Nanobody mutations against toxin Doc

The target was toxin Doc from a Candidatus Anoxychlamydiales bacterium, possibly a single domain of it.

Target sequence: MKTYFLSYEQILFIHKNQIKNYGGIYSIRDKNLLKSAIAQPKITFKGKYLHPNIFQMAAAYLFHIVNNHPFIDGNKRTGLVAALIFLEINNIVFKESNEKVEKNVLKIAQGKMDKNEIAIWLKSRSK

Starting nanobody, numbered sequentially along the chain: QVQLQESGGGLVQAGGSLRLSCAASGNTFFLYRMGWYRQAPGKEREFVAAILRDGNTDYADSVKGRFTISRDNAKNTVYLQMNSLKPEDTAVYYCASLANLYWGQGTQVTVSS

Predicted structure:
Amino acid sequence: MKTYFLSYEQILFIHKNQIKNYGGIYSIRDKNLLKSAIAQPKITFKGKYLHPNIFQMAAAYLFHIVNNHPFIDGNKRTGLVAALIFLEINNIVFKESNEKVEKNVLKIAQGKMDKNEIAIWLKSRSK
Amino acid sequence: QVQLQESGGGLVQAGGSLRLSCAASGNTFFLYRMGWYRQAPGKEREFVAAILRDGNTDYADSVKGRFTISRDNAKNTVYLQMNSLKPEDTAVYYCASLANLYWGQGTQVTVSS
């Protein structure tokens, strides 16, 4: 089964959309941290993914975009939407209340939720 | 940028049929998955149907067997064929792109008894 990953340009489109709709400064703070965050989901070791399933890969997008803080604004929302789009282009639909999403994304930004916990959460609310 | 425009809504008697269209333009990456949602007065917006670029579909249980989603990739247009309509199908119907990132303005469907 082939996994479809997001490109750098696709992440920039997501960020632009989030800034346009919700405000903030449309600017990259650190391009290298952005490239690093985007590379995490597809990192391999000895030919095997370090994030061995779809939900761990989605969690890597969310976690590393949020915590690398590559944009001036919109890191939390961009990280979330990137993870959700990654799931959907791999035929998985995530659904959760806005209240719970906001709570969990805040926990991620505060270092209170690791990638494994994020993957479990995403899986529990996905079909 | 993606723009979505619904059409085809209207008033129809119970048991009747309508065909909704959603014309899409812009970045085709965000058109990989297209869906229909609906919102009745006083209720939350709910999922109706979705279709992937490869033609795979998904339906809410309440519409299975009555509604058919389809797409014409050459025209970037998604359709919802609604048969055997019930008063409970009355709602504003919205087209949505990948991850519900972009929405249309909605088209009203009213099913009278």

All structures, and all gains and losses in affinity, are computational predictions rather than measurements.

Trial 1. F29W/R33V/L98N was applied to the starting design, the first incumbent. In CDR1, Phe29 lay against target Leu6, Gln10, Ile85 and Ile89, and Arg33 formed a salt bridge with target Glu88. In CDR3, Leu98 touched target Ile85, Glu88 and Ile89. Predicted affinity fell sharply. The variant could not be placed reliably on the target, perhaps because it enlarged a closely fitted ring while giving up a charge pair and some nonpolar contact.

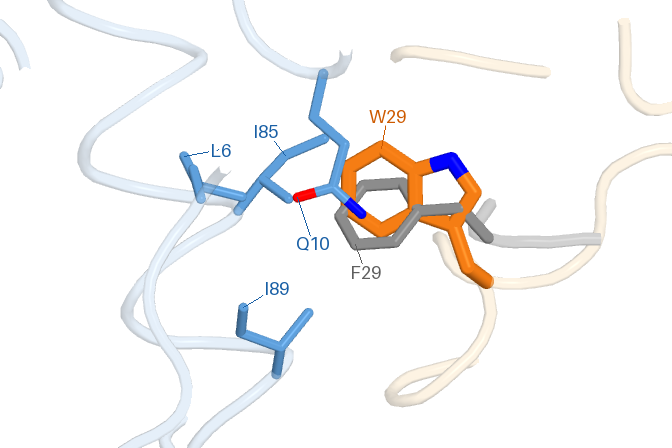
F29W near target Leu6, Gln10, Ile85 and Ile89, with the old side chain in gray, the new one in orange and target residues in blue. These views use one predicted model apiece and draw its polar contacts as dashes; only those that persist from model to model count as bonds in the text.

Trial 2. Y32L/L98Y exchanged an aromatic and an aliphatic side chain. Binder Tyr32, in CDR1, had rested on target Ile89 and hydrogen-bonded to Asn91 in a target loop, while Leu98 covered the helical stretch from Ile85 to Ile89. The pair was predicted to be strongly deleterious. No dependable binding mode emerged. Tyrosine may have been too bulky at 98, though the two mutations could not be judged separately.

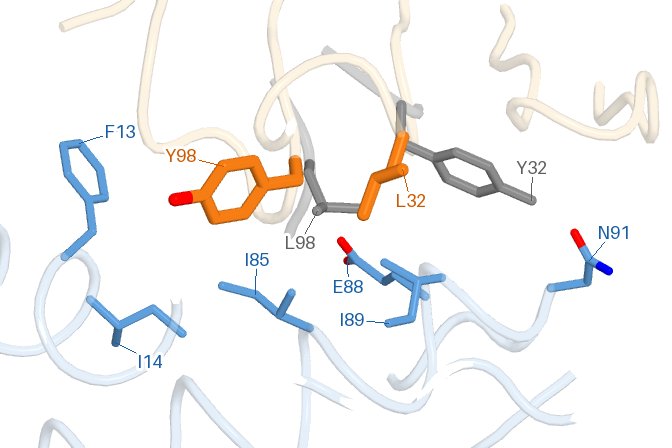
L98Y and Y32L with target Ile85, Glu88, Ile89 and Asn91.

Trial 3. F29H/A99R/L101G altered the Phe29 ring and two CDR3 residues. Binder Ala99 had touched target Ile85 and hydrogen-bonded through its backbone to Glu88, and Leu101 had leaned on target Asn17. A large fall in predicted affinity followed, and the complex was poorly defined. Arginine may not have fitted where the backbone approached the target so closely, and histidine and glycine both offered less hydrophobic surface.

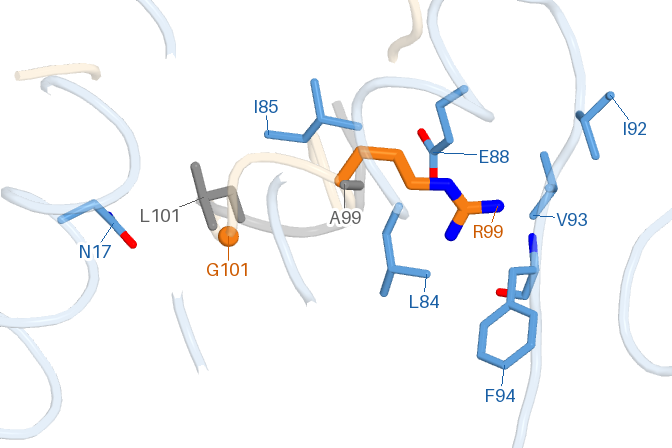
A99R and L101G, overlaid on the incumbent's pose, near target Asn17, Leu84, Ile85 and Glu88.

Trial 4. N27Q/L101Y lengthened Asn27, a CDR1 residue touching target Phe13, and put a ring in place of Leu101, beside target Asn17. Predicted affinity dropped steeply. The new side chains had no trustworthy position. Both were larger than the originals, so crowding against the target helix bearing Phe13 and Asn17 was one possible cause.

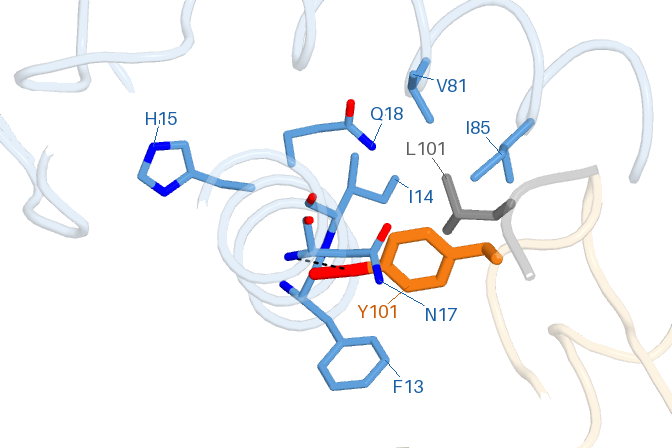
L101Y among target Phe13, Ile14, Asn17, Gln18, Val81 and Ile85.

Trial 5. F29Q/L98I/A99Y changed Phe29, Leu98 and Ala99, all of which contacted target Ile85. The combination was predicted to be highly deleterious, and its orientation on the target was uncertain. Glutamine brought a polar amide to a mostly nonpolar patch, isoleucine moved a branch closer to the backbone, and tyrosine needed far more room than alanine. Any of these could have disturbed the fit.

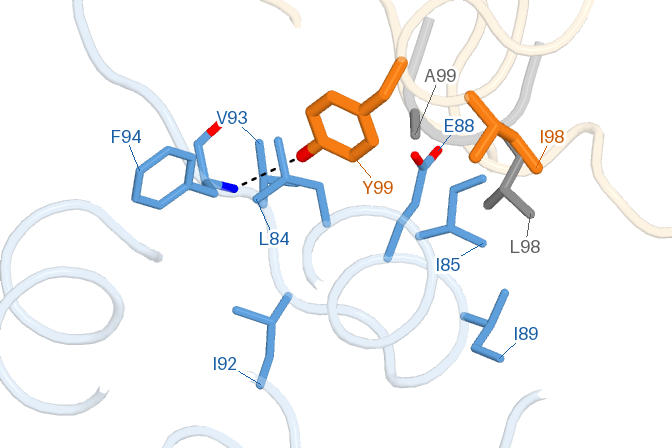
A99Y and L98I beside target Leu84, Ile85, Glu88 and Ile89.

Trial 6. Y32L/R33L/L52T replaced Tyr32, next to target Ile89 and Asn91, and Arg33, the partner of target Glu88. It also changed Leu52 in CDR2, which only grazed target Asn91. Predicted affinity fell heavily, with no credible complex to inspect. Neither new leucine could hydrogen-bond through its side chain, so this edge of the site may have been left short of polar partners.

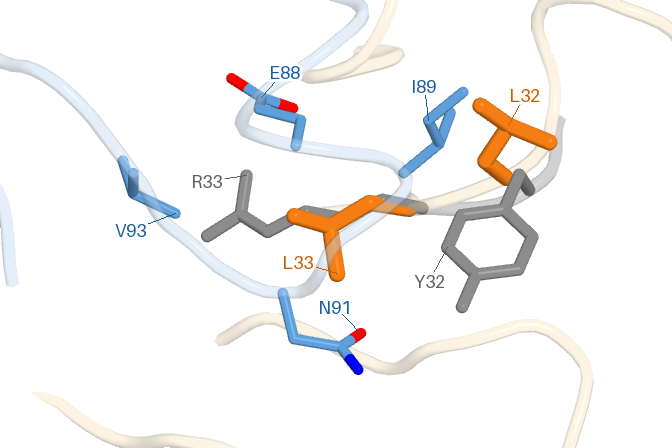
Y32L and R33L, superimposed on the incumbent's pose, near target Glu88, Ile89 and Asn91.

Trial 7. F29S/Y32D/L52G removed the Phe29 ring from the target patch around Leu6 and Ile85, the Tyr32 ring from target Ile89, and the Leu52 side chain from near target Asn91. These mutations were predicted to be severely deleterious. The binding mode was unresolved. Much nonpolar surface had gone, and Asp32 may have placed a negative charge too near target Glu88.

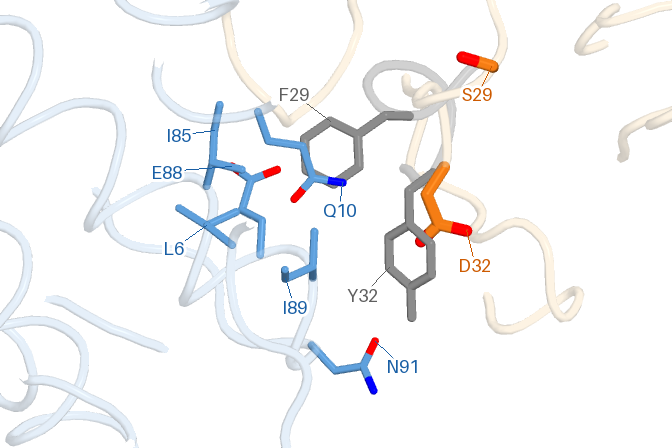
F29S and Y32D, overlaid on the incumbent's pose, with target Leu6, Gln10, Ile85, Glu88, Ile89 and Asn91.

Trial 8. Y32M/L98S/L101Q replaced Tyr32, which touched target Ile89 and Asn91, Leu98, which touched target Ile85, Glu88 and Ile89, and Leu101, which touched target Asn17. Predicted affinity rose, and the variant became the incumbent. The nanobody shifted on the target. Met32 kept contact with Ile89 without the bond to Asn91, Ser98 hydrogen-bonded to Glu88, and Gln101 hydrogen-bonded to target Gln18 while resting on Val81. Binder Phe29 traded target Ile89 for Ile14, Phe30 traded Ile14 for Asn17, and Gln1 left target Lys20. A flexible methionine may have eased the shift, but this trial alone could not assign the gain to any one mutation.

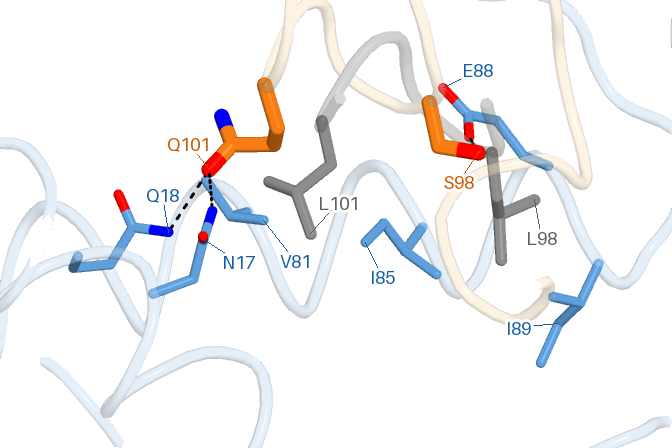
L101Q and L98S with target Asn17, Gln18, Val81, Ile85, Glu88 and Ile89.

Trial 9. F29V/F30T/D58W was made on the new incumbent. There, Phe29 touched target Leu6, Gln10, Ile14 and Ile85, and its CDR1 neighbor Phe30 touched target Phe13, Asn17 and Ile85. Asp58, in CDR2, lay by target Val93 and formed salt bridges with Lys95 and Lys127. The result was a large fall in predicted affinity and no reliable placement. Short, branched side chains probably could not span the surface the rings had covered, and tryptophan had no charge to offer the lysines.

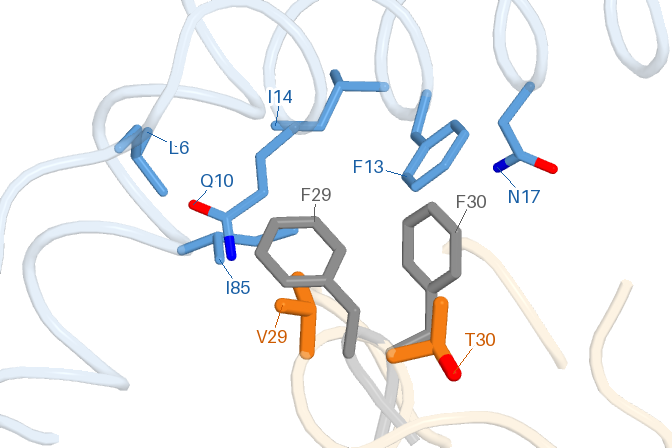
F29V and F30T, superimposed on the incumbent's pose, near target Leu6, Gln10, Phe13, Ile14, Asn17 and Ile85.

Trial 10. F30L/D58S shrank Phe30, the ring against target Phe13, Asn17 and Ile85, and neutralized Asp58, the partner of target Lys95 and Lys127. This was predicted to be strongly deleterious. Leu30 only brushed Asn17, and Ser58 made no lasting contact. Elsewhere in CDR2, Leu52 lost target Glu88 and Ile92, and Asp54 lost target Asn91. The interface appeared to loosen at both mutated sites, so either could have driven the fall.

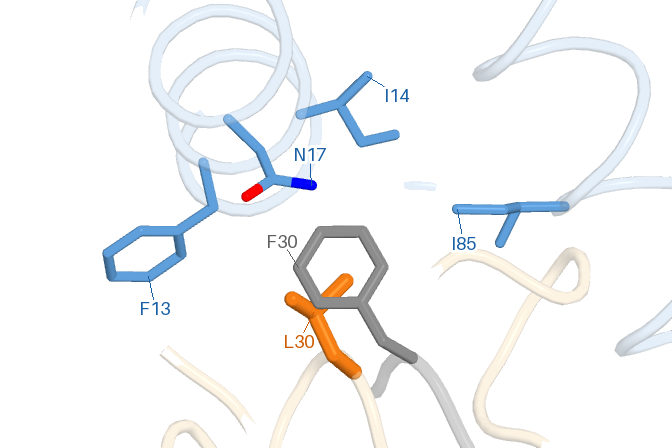
F30L beside target Phe13, Ile14, Asn17 and Ile85.

Trial 11. R33K/S98K put lysines on both sides of target Glu88, which Arg33 had lain against and Ser98 had hydrogen-bonded. Predicted affinity fell a long way, and the model gave no convincing complex. Positive charge near the glutamate was evidently not enough. Lysine lacks arginine's flat, multi-donor head, and two lysines so close together may have repelled each other.

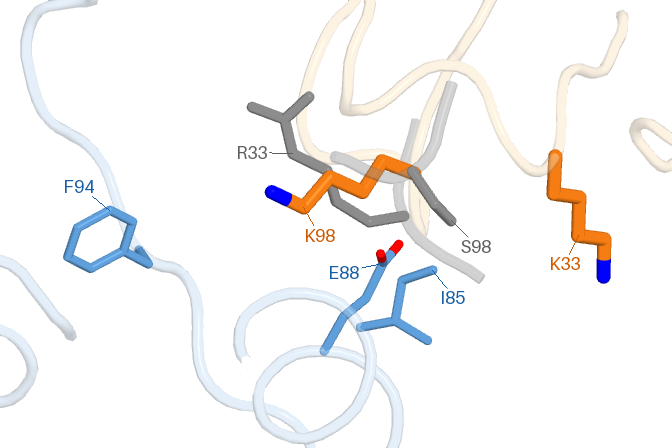
S98K and R33K near target Ile85, Glu88 and Phe94.

Trial 12. D58S/A99T removed the charge that Asp58 presented to target Lys95 and Lys127. It also enlarged Ala99, which now touched target Leu84 and still bonded to Glu88 through its backbone. The pair was predicted to be very deleterious, leaving the binding geometry in doubt. D58S was shared with trial 10, which cast suspicion on the lost salt bridges, but threonine's branch might also have pushed the backbone away from Glu88.

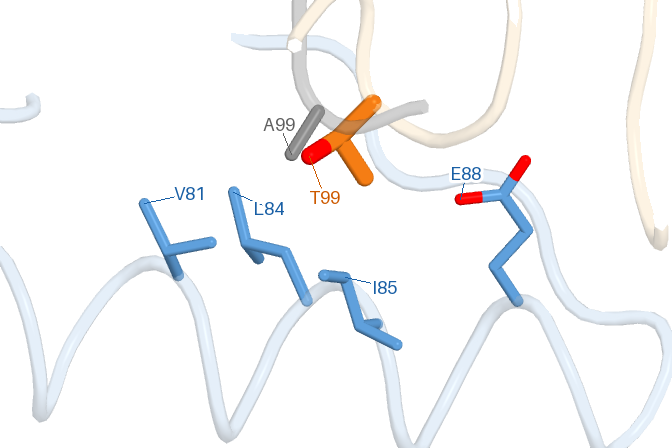
A99T with target Val81, Leu84, Ile85 and Glu88.

Trial 13. F29Q/R33G/L52Y changed Phe29, in the target patch around Ile14 and Ile85, and Arg33, against target Glu88. It also replaced Leu52, which in this incumbent touched target Glu88, Asn91, Ile92 and Val93. Predicted affinity declined sharply. No placement could be trusted. Glutamine and glycine probably gave up useful contact, while tyrosine may have crowded the target loop.

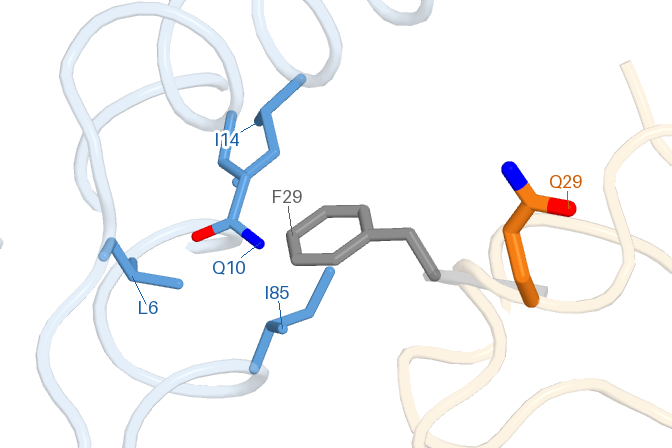
F29Q, overlaid on the incumbent's pose, among target Leu6, Gln10, Ile14 and Ile85.

Trial 14. D54L/N56L made two polar CDR2 residues hydrophobic. Binder Asp54 had touched target Asn91, and Asn56 had hydrogen-bonded to that residue's backbone. The prediction was strongly deleterious, with the complex left ill-defined. Leucine could not make that hydrogen bond. Aspartate and asparagine also often stabilize turns, so the shape of CDR2 itself may have suffered.

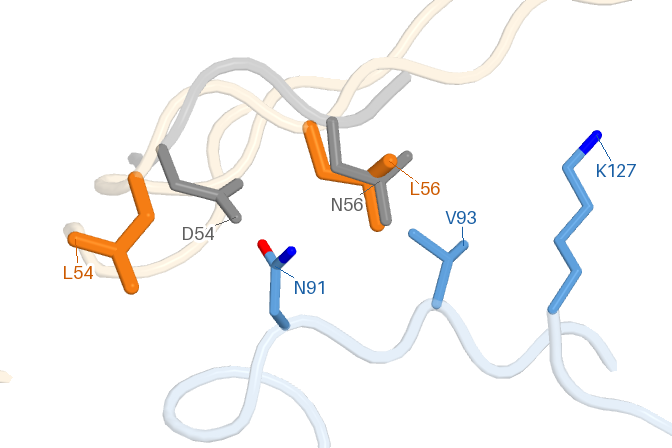
N56L and D54L near target Asn91, Val93 and Lys127.

Trial 15. F29M/F30V replaced both CDR1 phenylalanines, which together covered target Leu6, Gln10, Phe13, Ile14, Asn17 and Ile85. Predicted affinity fell far below the incumbent's. The variant found no well-supported position. Both replacements were nonpolar, which suggested that the size or flat shape of at least one ring mattered as well as its hydrophobicity.

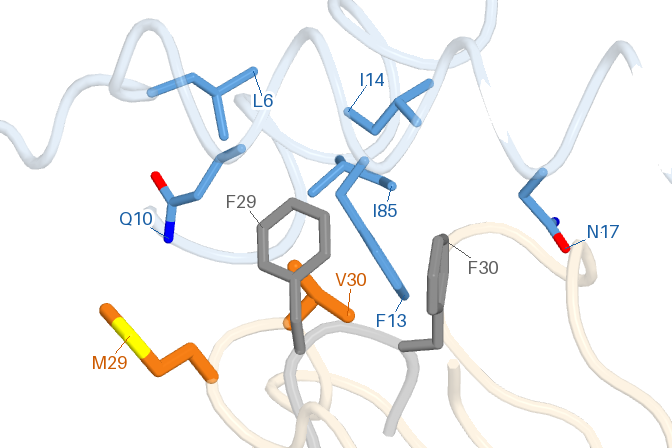
F29M and F30V with target Leu6, Gln10, Phe13, Ile14, Asn17 and Ile85.

Trial 16. S98L/Q101L restored the original CDR3 leucines, replacing Ser98, which hydrogen-bonded to target Glu88, and Gln101, which bonded to target Gln18 and touched Val81. The pair was predicted to be beneficial and was carried forward, along with Met32. Leu98 again covered target Ile85, Glu88 and Ile89, Leu101 rested on Val81, and Arg33 regained its salt bridge with Glu88. Binder Phe30 lost target Asn17 and Ile85, and framework Phe47 lost target Lys95. Nonpolar burial and the recovered charge pair probably outweighed these losses and the surrendered hydrogen bonds.

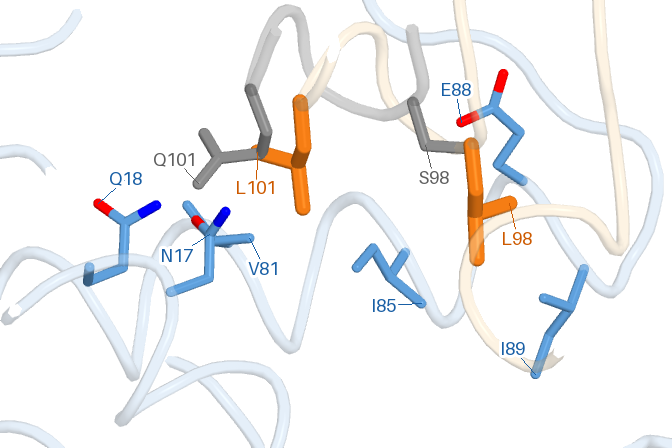
Q101L and S98L beside target Asn17, Gln18, Val81, Ile85, Glu88 and Ile89.

Trial 17. F30V/L52T/L101V shortened Phe30, now touching only target Phe13, Leu52, which grazed target Glu88 and Asn91, and Leu101, on target Val81. Predicted affinity fell steeply, and the nanobody could not be positioned with any assurance. The shorter, beta-branched side chains may have failed to reach Phe13 and Val81, although the few contacts at stake did not fully explain so large a loss.

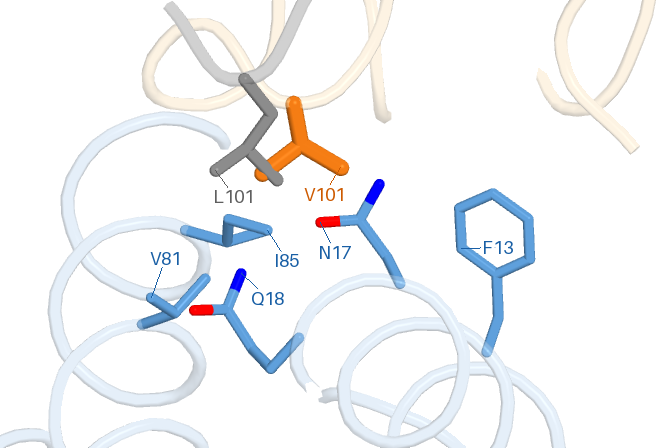
L101V near target Phe13, Asn17, Gln18, Val81 and Ile85.

The best design was the incumbent from trial 16: QVQLQESGGGLVQAGGSLRLSCAASGNTFFLMRMGWYRQAPGKEREFVAAILRDGNTDYADSVKGRFTISRDNAKNTVYLQMNSLKPEDTAVYYCASLANLYWGQGTQVTVSS

Its interface was modelled with confidence, and its predicted affinity was far above that of the starting design. The two differed only by Y32M, which isolated that mutation as the source of the net gain. Met32 touched only target Ile89, so its own contacts did not explain the benefit. It may have let the neighboring loops settle better. Leucine and aspartate at 32 appeared only in deleterious combinations and were never tested alone.

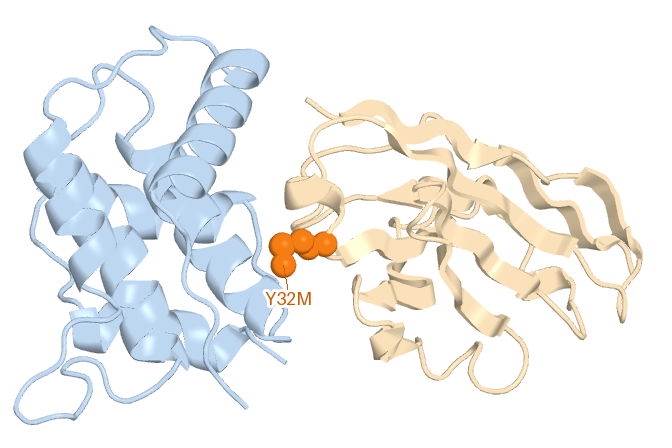
The final complex, with the target in pale blue, the nanobody in pale orange and the side chain that differs from the start as orange spheres.

The predictions favored a binder that covered the target's largely nonpolar helical surface with CDR1 and CDR3. That meant phenylalanine at 29 against target Leu6, Gln10, Phe13, Ile14 and Ile85, phenylalanine at 30 against Phe13, and flexible, nonpolar methionine at 32 against Ile89. Leucines at 98, over target Ile85 and Ile89, and at 101, on Val81, were jointly preferred to serine and glutamine, although that polar pair was tolerated. Target Glu88 was best served by a salt bridge from Arg33 and a backbone hydrogen bond from a small Ala99. Binder Asn27 on target Phe13, and hydrogen bonds from Tyr102 to target Asn17 and from Gln1 to the Phe13 backbone, completed the site.

The predictions argued against replacing either phenylalanine, removing Arg33, enlarging Ala99, putting tyrosine or lysine at 98, or stripping the polar groups from CDR2 positions 54, 56 and 58. Every trial changed several residues at once, so these cautions apply most firmly to the combinations tried.